# Nanobody changes against a bacterial cupin

The target is a bacterial cupin type-2 domain-containing protein, or possibly one domain of it.

Target sequence: MEIRRADSRPSSKGPDEYFTGSVRIDPLIEAPDPARVRASSVTFEPGARTAWHTHPLGQTLIVTAGRGWVQEWGGPKKEIGPGDVVWIPPGVKHWHGATSTTQMTHIAIQEAFEGKAVEWLEKVSDEEYDA

Starting nanobody, numbered sequentially along the chain: QVQLVESGGGLVQSGDSLRLSCTASGRISGIYRMGWYRQAPGKRRELVADIYNNGSTFYADSVKGRFTISRDNTKDTVYLQMNSLKPEDTAVYYCNAYVIFLEYDYWGKGTQVTVSS

Predicted structure:
């Protein structure tokens, strides 16, 4: 059994390659084989968001604070708020982030498949974000 | 493709020390955590120790006080100093590096450590 204390795990800044705006990533678990779970708490400043991306085994988002957006490719942008749970199926191209006026924090949970839990695609333009 | 390369394994006697090292074959951007896992025959791979990019460390209870993990801050290299080795420390030791934004683990091929009584 491992207890990783909250003050022992460093934060990381979301890199500009995969994020727009200011994003803070607080990793929670990166379980080794045979477990596959990857989880982080992710905080988006207003207007900040991920690039378009997929997860080979899907993604669960659990909103813990603030208000944000989630959108599947070809679908409408949908607002999410505290306590909401989002399931994105395997291979579904999507993005998520904060609203333009409010910070948003969510837990992201995904599973590694053959060592990889995410495939990053193109960035979400301001036009796509504002649409 | 970048790979992790372990060295320093071998056959030693109970009470001896060994130092493992692990170096990436190229640069890995965005390493959040590096560490060591081990697997004995018929057992699951288990965490031994790891070190975060800020220098914070974590040790399995079975090695606490005997093993020390350290990292070279100028390159993608991690070390495991193993003191007071016991027969139950016999395993293949695997180096691991986790890249947070890719959510990806790099693994070495492992180095054998054998501790005879």
């Amino acid at each position: 059994m491992e207890i990783r204390r909250a003050d022992s795990r460093p934060s990381s800044k979301g890199p500009d390659e995969y994020f727009t705006g200011s994003v803070r990533i607080d990793p929670l678990i990166e379980a080794p084989d045979p477990a596959r779970v990857r989880a982080s708490s992710v905080t988006f400043e207003p207007g900040a968001r991920t690039a378009w991306h997929t997860h080979p085994l899907g993604q669960t988002l659990i909103v813990t604070a603030g208000r944000g957006w989630v959108q599947e490719w070809g679908g409408p942008k949908k607002e999410i708020g505290p306590g909401d749970v989002v399931w994105i199926p395997p291979g579904v191209k999507h993005w998520h982030g904060a609203t333009s006026t409010t910070q948003m924090t969510h837990i992201a949970i995904q599973e590694a498949f053959e060592g990889k839990a995410v495939e990053w695609l193109e960035k979400v333009s301001d036009e796509e974000y504002d649409a | 493709q970048v790979q992790l390369v372990e060295s320093g394994g071998g056959l030693v006697q109970s009470g001896d020390s060994l130092r493992l090292s692990c170096t990436a074959s190229g640069r890995i951007s965005g390493i959040y955590r590096m560490g060591w896992y081990r697997q004995a025959p018929g057992k699951r791979r288990e965490l031994v120790a790891d070190i975060y990019n800020n220098g914070s460390t974590f040790y399995a209870d079975s090695v606490k006080g005997r093993f020390t993990i350290s990292r070279d801050n100028t390159k993608d290299t991690v070390y495991l100093q193993m003191n007071s080795l016991k027969p139950e420390d016999t395993a293949v030791y695997y180096c691991n590096a986790y890249v947070i934004f890719l959510e990806y683990d790099y693994w070495g091929k492992g180095t054998q450590v054998t501790v005879s009584s």

All structures and binding changes described here are computational predictions, not experimental observations.

## Trial 1

Problem: The starting design is the first reference, meaning the best design so far. How does it fare with D50W, Y52E and N54I together in CDR2?

Solution: It ranks far worse, so the reference stays. In the reference, binder D50 forms a salt bridge with target R4, binder Y52 hydrogen-bonds to R4 and lies against target R9 and P10, and binder N54 also touches P10. The variant cannot be placed reliably on the target, so its contacts are unknown and no single change can be blamed.

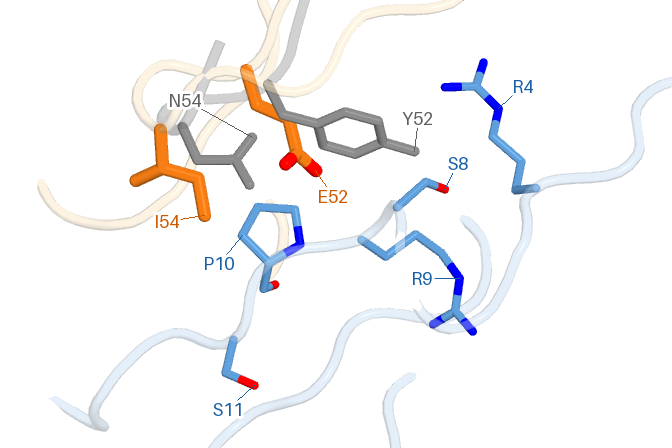
Y52E and N54I laid onto the earlier design's pose near target R4, R9 and P10, with old side chains gray, new ones orange and target residues blue. Each close-up shows one of several predicted models, with close polar atoms joined by dashes; the text goes by what most predictions agree on, which may be fewer bonds.

## Trial 2

Problem: What happens when F101V puts a smaller hydrophobic residue in CDR3?

Solution: The rank is about the same, and F101 stays. Valine keeps the packing against target P15 and Y18 and the backbone hydrogen bond to target W120, and also packs against W120. An aromatic ring appears unnecessary here.

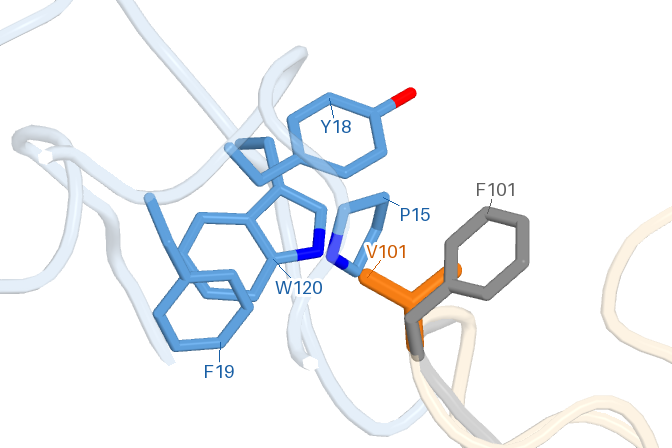
F101V with target P15, Y18, F19 and W120.

## Trial 3

Problem: Does replacing a polar CDR2 residue with a hydrophobic one, N53I, matter?

Solution: Predicted binding is essentially unchanged, so N53 is kept. Asparagine only grazes target P10 and S12, and isoleucine only grazes P10. The position probably contributes little with either side chain.

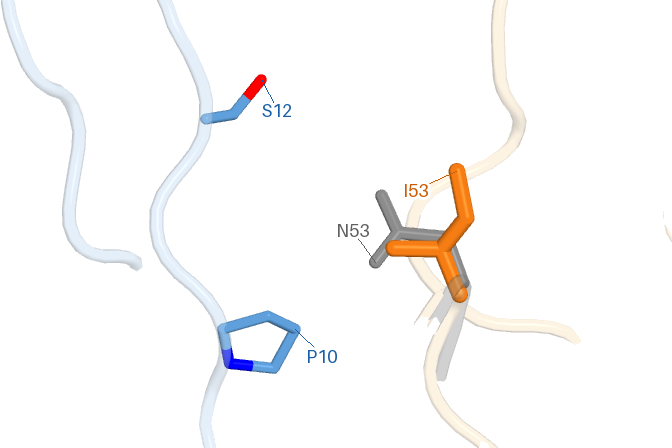
N53I with target P10 and S12.

## Trial 4

Problem: How does Y52R, which adds a positive charge to CDR2, compare with the reference?

Solution: Predicted binding is far weaker, and the change is dropped. Tyrosine's hydrogen bond to target R4 and its packing against target R9 disappear. Arginine still touches target P10 and gains a salt bridge with target E30, but it presses against the positively charged R4. Although binder R33 no longer sits close to R4, trading a hydrogen bond for repulsion plausibly outweighs the gains.

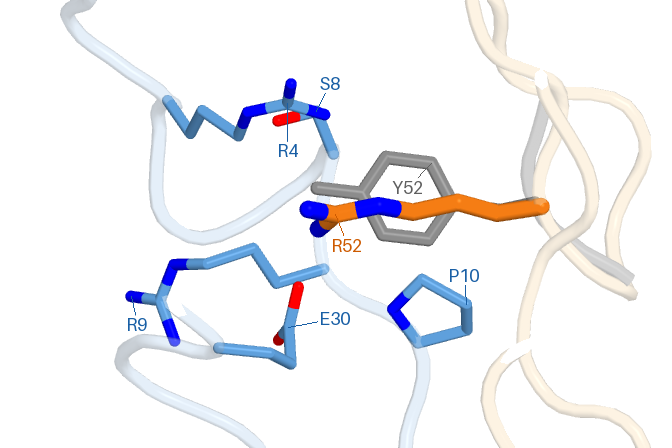
Y52R with target R4, R9, P10 and E30.

## Trial 5

Problem: What follows from combining Y32L and R33S in CDR1 with L102P in CDR3?

Solution: The variant ranks far worse and is set aside. In the reference, binder Y32 hydrogen-bonds to the backbone of target P10 and rests against P10 and P27. Binder R33 pairs with target E30, and binder L102 touches target Y18. The new side chains cannot make that hydrogen bond or salt bridge, and proline restricts the backbone. With no dependable pose, these possible causes cannot be separated.

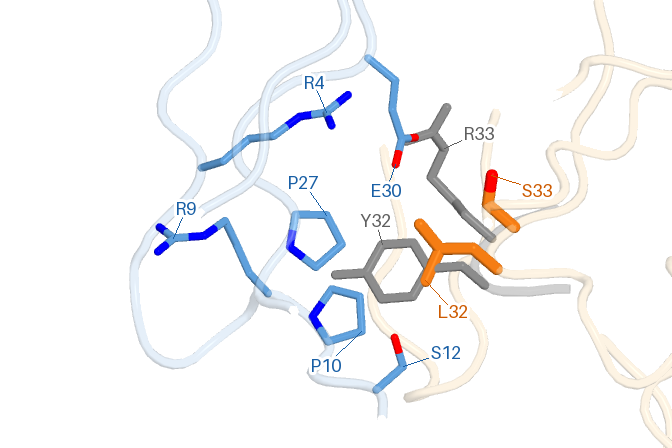
Y32L and R33S with target R4, P10, P27 and E30.

## Trial 6

Problem: Y104A trims a CDR3 tyrosine to alanine. What is the effect?

Solution: The design ranks better, and Y104A enters the reference. Tyrosine packs against G115 and K116 in a target loop, whereas alanine just brushes G115. The contacts do not explain the gain, though the bulky ring may fit awkwardly there.

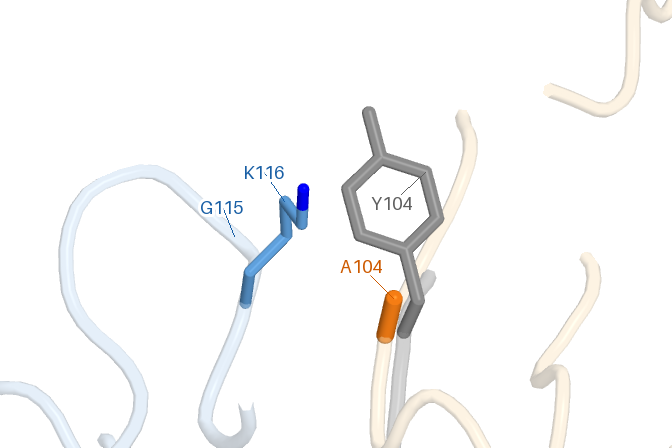
Y104A with target G115 and K116.

## Trial 7

Problem: What does removing a CDR1 hydroxyl group through Y32F do?

Solution: Predicted binding is weaker, so Y32 remains. Phenylalanine keeps the ring packing against target P10 and P27 but cannot hydrogen-bond to the P10 backbone. Binder Y52 also loses its contact with target R9. The hydroxyl likely helps hold the binder against this target loop.

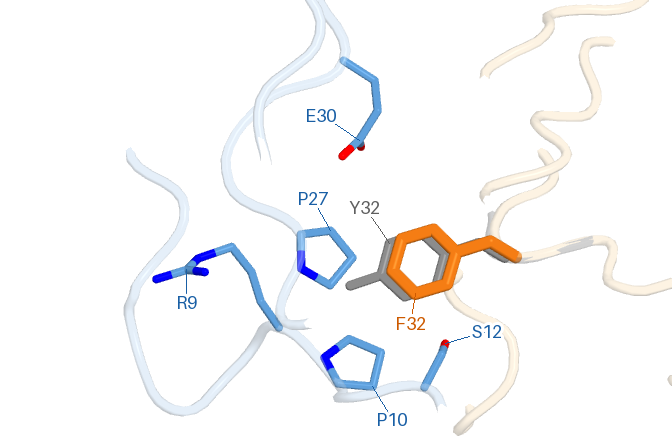
Y32F with target R9, P10 and P27.

## Trial 8

Problem: R33K exchanges one positive CDR1 residue for another. Does the rank move?

Solution: It stays about level, and R33 is retained. Lysine preserves the salt bridge with target E30, although it loses arginine's packing against that residue and lies near the like charge of target R4. The shared positive charge seems to matter more than the shape.

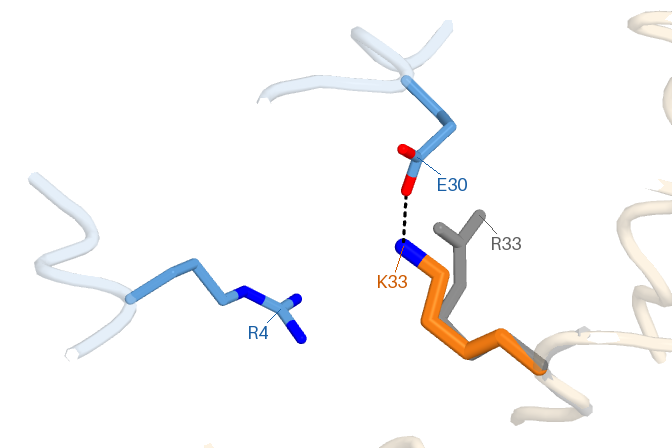
R33K with target R4 and E30.

## Trial 9

Problem: How does the design respond to G30Y, which places a large side chain in CDR1?

Solution: Predicted binding is stronger, and the reference now carries G30Y along with Y104A. Glycine makes no lasting contact with the target. Tyrosine lays its ring against target P15 and hydrogen-bonds to target E17, which probably helps by extending the interface along this loop.

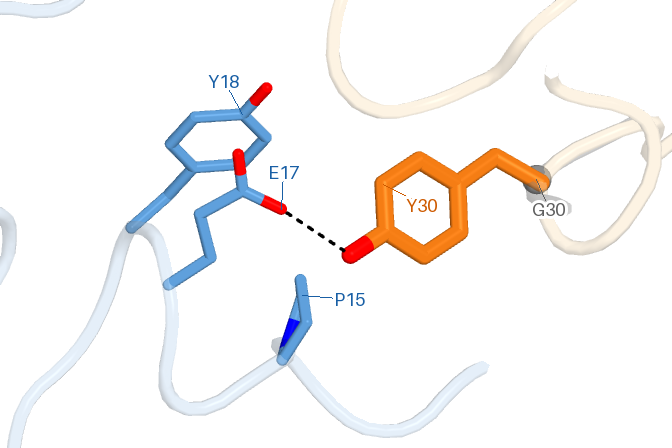
G30Y with target P15, E17 and Y18.

## Trial 10

Problem: With Y30 now in the binder, what does R33K do?

Solution: The rank is again about the same, and the reference keeps arginine. Both side chains form the salt bridge with target E30 and sit near target R4, while only arginine also packs against E30. That extra packing appears to count for little.

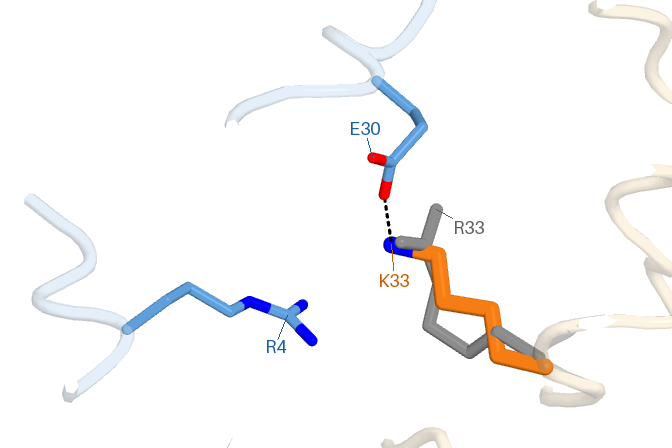
R33K with target R4 and E30.

## Trial 11

Problem: What is the result of enlarging a hydrophobic CDR3 residue with I100W?

Solution: The variant ranks worse and is not carried forward. Isoleucine sits against target I25 and P27. Tryptophan keeps those contacts and reaches target S12, G14, P15 and F19 as well. However, binder Y30 loses its hydrogen bond to target E17, and binder F101 loses contact with target S12 and K13. The large ring seems to gain contacts at its neighbors' expense.

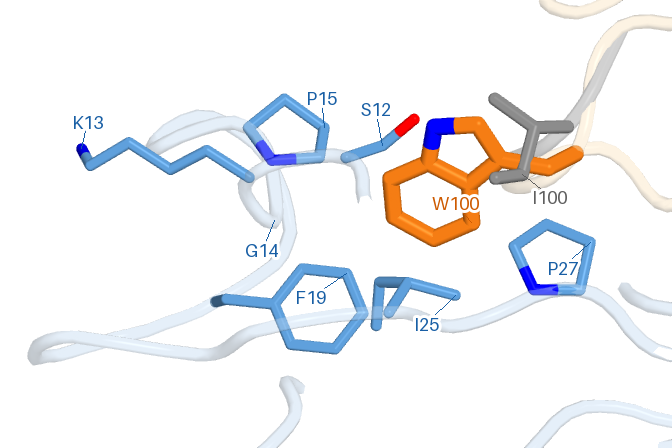
I100W with target S12, G14, P15, F19, I25 and P27.

## Trial 12

Problem: D50Q replaces a CDR2 acid with a neutral amide. How does it fare?

Solution: Predicted binding is far weaker, so D50 stays. The salt bridge with target R4 is gone, and glutamine finds no stable partner. Binder Y52 loses its hydrogen bond to R4 and its packing against target R9, and framework residue Y37 leaves target P32. New contacts from binder Y30 to target Y18 and from binder E103 to target R38 do not compensate. The acid may hold R4 in place for neighboring interactions.

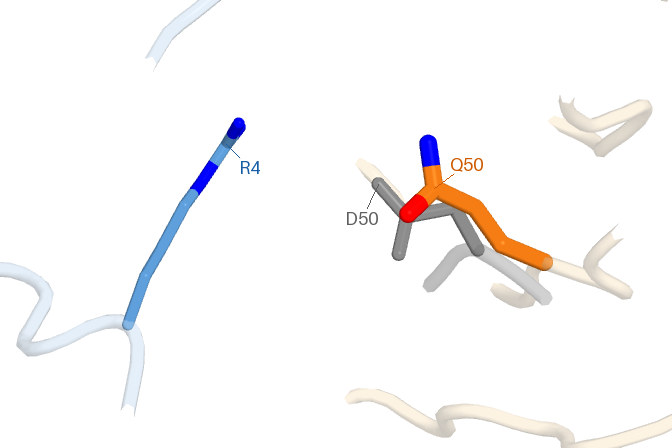
D50Q with target R4.

## Trial 13

Problem: What happens when F58L in CDR2 is combined with Y98R and L102D in CDR3?

Solution: This combination ranks far worse and is discarded. In the reference, binder F58 packs against target E2 and R4, and binder Y98 against target E30 and R38. Binder L102 by now only skims target Y18, A117, V118 and W120. Losing the rings or bringing arginine near target R38 could be costly, but the variant's pose is too uncertain to tell, and the changes are not tested separately.

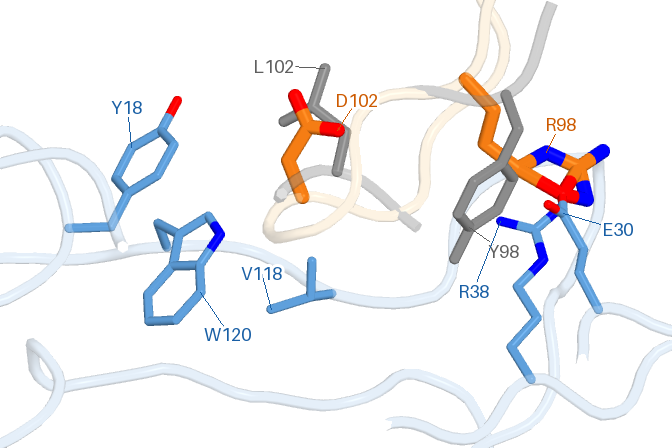
Y98R and L102D with target Y18, E30, R38, V118 and W120.

## Trial 14

Problem: How does a polar side chain in CDR3, introduced by I100Q, affect predicted binding?

Solution: There is little difference, and I100 stays. Glutamine gives up the packing against target I25 and P27 but hydrogen-bonds to target S12, while binder F101 loses contact with target K13. The gain and losses may roughly cancel. Taken with I100W, this suggests that moderate size matters more here than hydrophobicity.

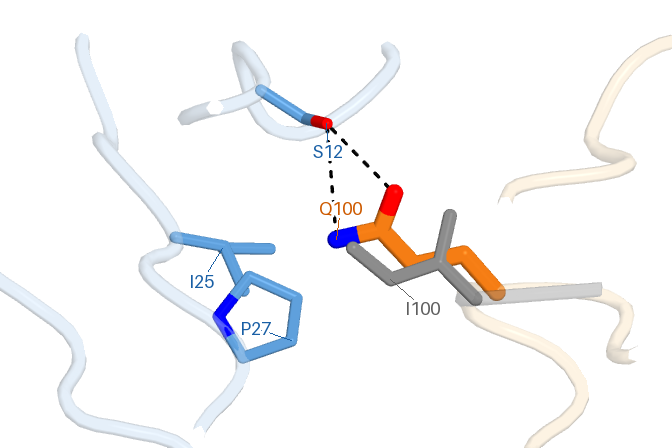
I100Q with target S12, I25 and P27.

## Trial 15

Problem: What does an aromatic residue in CDR2, from D50Y, do to the rank?

Solution: The design ranks far worse, leaving the reference as it is. Tyrosine loses the salt bridge with target R4 and makes no persistent contact of its own. Binder Y52 again loses its interactions with target R4 and R9, and binder F58 no longer packs against R4. Since glutamine also ranks far worse, the missing negative charge is the likely common cause.

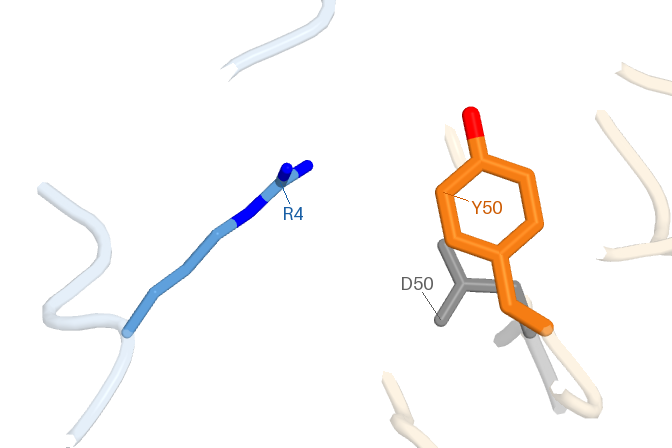
D50Y with target R4.

## Trial 16

Problem: E103P swaps a CDR3 glutamate for proline. How does the variant compare?

Solution: Predicted binding is weaker, so E103 is kept. Glutamate hydrogen-bonds to target Q110 and packs against Q110, A117 and V118. Proline instead touches target K116 and V118, with a backbone-to-backbone hydrogen bond to A117. Binder F101 gains contact with target F19 but loses it with K13. Giving up Q110, or stiffening the loop, may account for the decline.

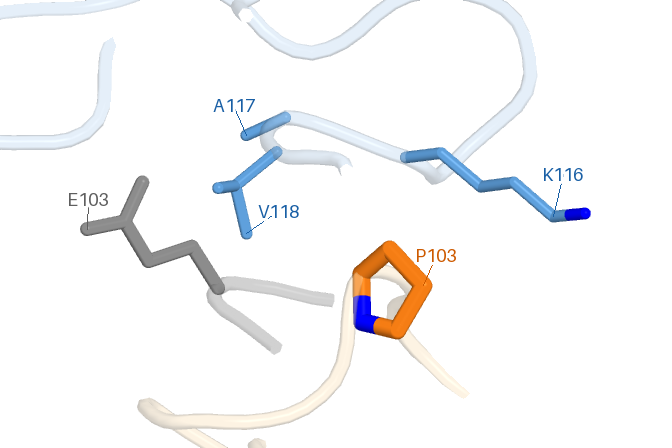
E103P with target K116, A117 and V118, the old binder laid onto the new pose.

## Trial 17

Problem: What is the effect of I28T and S29D in CDR1 together with V99D in CDR3?

Solution: The design ranks better, and all three changes join the reference. None of these positions contacts the target consistently, before or after. Elsewhere, binder E103 gains packing against target R38 and loses it against V118, and binder F101 loses contact with target S12. These shifts do not clearly explain the gain. Loop shape or overall charge may contribute, but no single change can be credited.

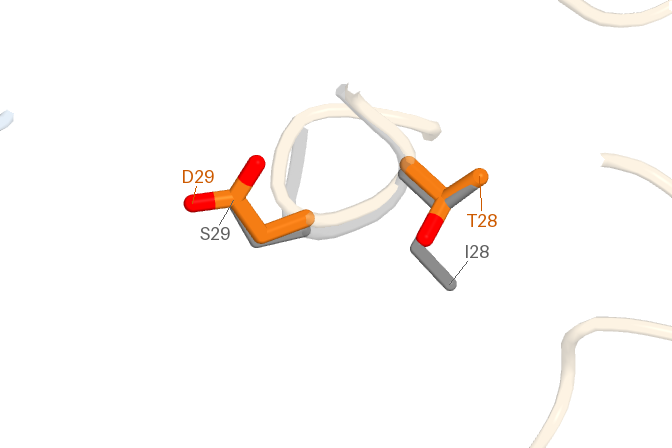
I28T and S29D, with no target residue close enough to be drawn.

## The best design and what the target favors

The best design carries I28T, S29D, G30Y, V99D and Y104A, and it ranks far better than the start, with a confidently predicted interface.

Final sequence: QVQLVESGGGLVQSGDSLRLSCTASGRTDYIYRMGWYRQAPGKRRELVADIYNNGSTFYADSVKGRFTISRDNTKDTVYLQMNSLKPEDTAVYYCNAYDIFLEADYWGKGTQVTVSS

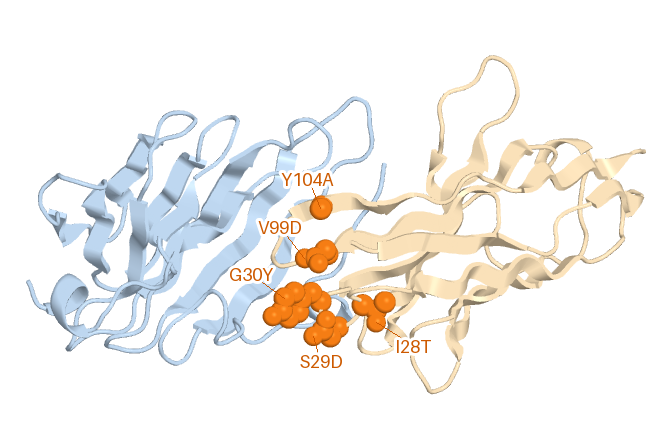
The whole final complex, with the target pale blue, the binder pale orange and side chains that differ from the start as orange spheres.

The predictions most clearly favor an acid at binder position 50 and a tyrosine at 52, both engaging target R4. They also favor tyrosines at binder positions 32 and 30, where a ring meets a target proline and a hydrogen bond reaches the backbone of target P10 or the acidic E17, respectively. Either arginine or lysine serves at position 33, opposite target E30.

In CDR3, the predictions favor a moderately sized residue at 100, phenylalanine or valine at 101, glutamate at 103 to reach target Q110, and alanine over tyrosine at 104. Binder T28, D29 and D99 are supported only as a group.

Other modelled contacts are not tested individually. Binder R27 and D105 form salt bridges with target E17 and R38, respectively, and binder S56 hydrogen-bonds to the backbone of target S8. Binder Y37, N54, F58 and Y98 add packing.

The predictions argue against removing the binder's negative charge at 50, placing arginine at 52, dropping the hydroxyl at 32, crowding 100 with tryptophan or putting proline at 103.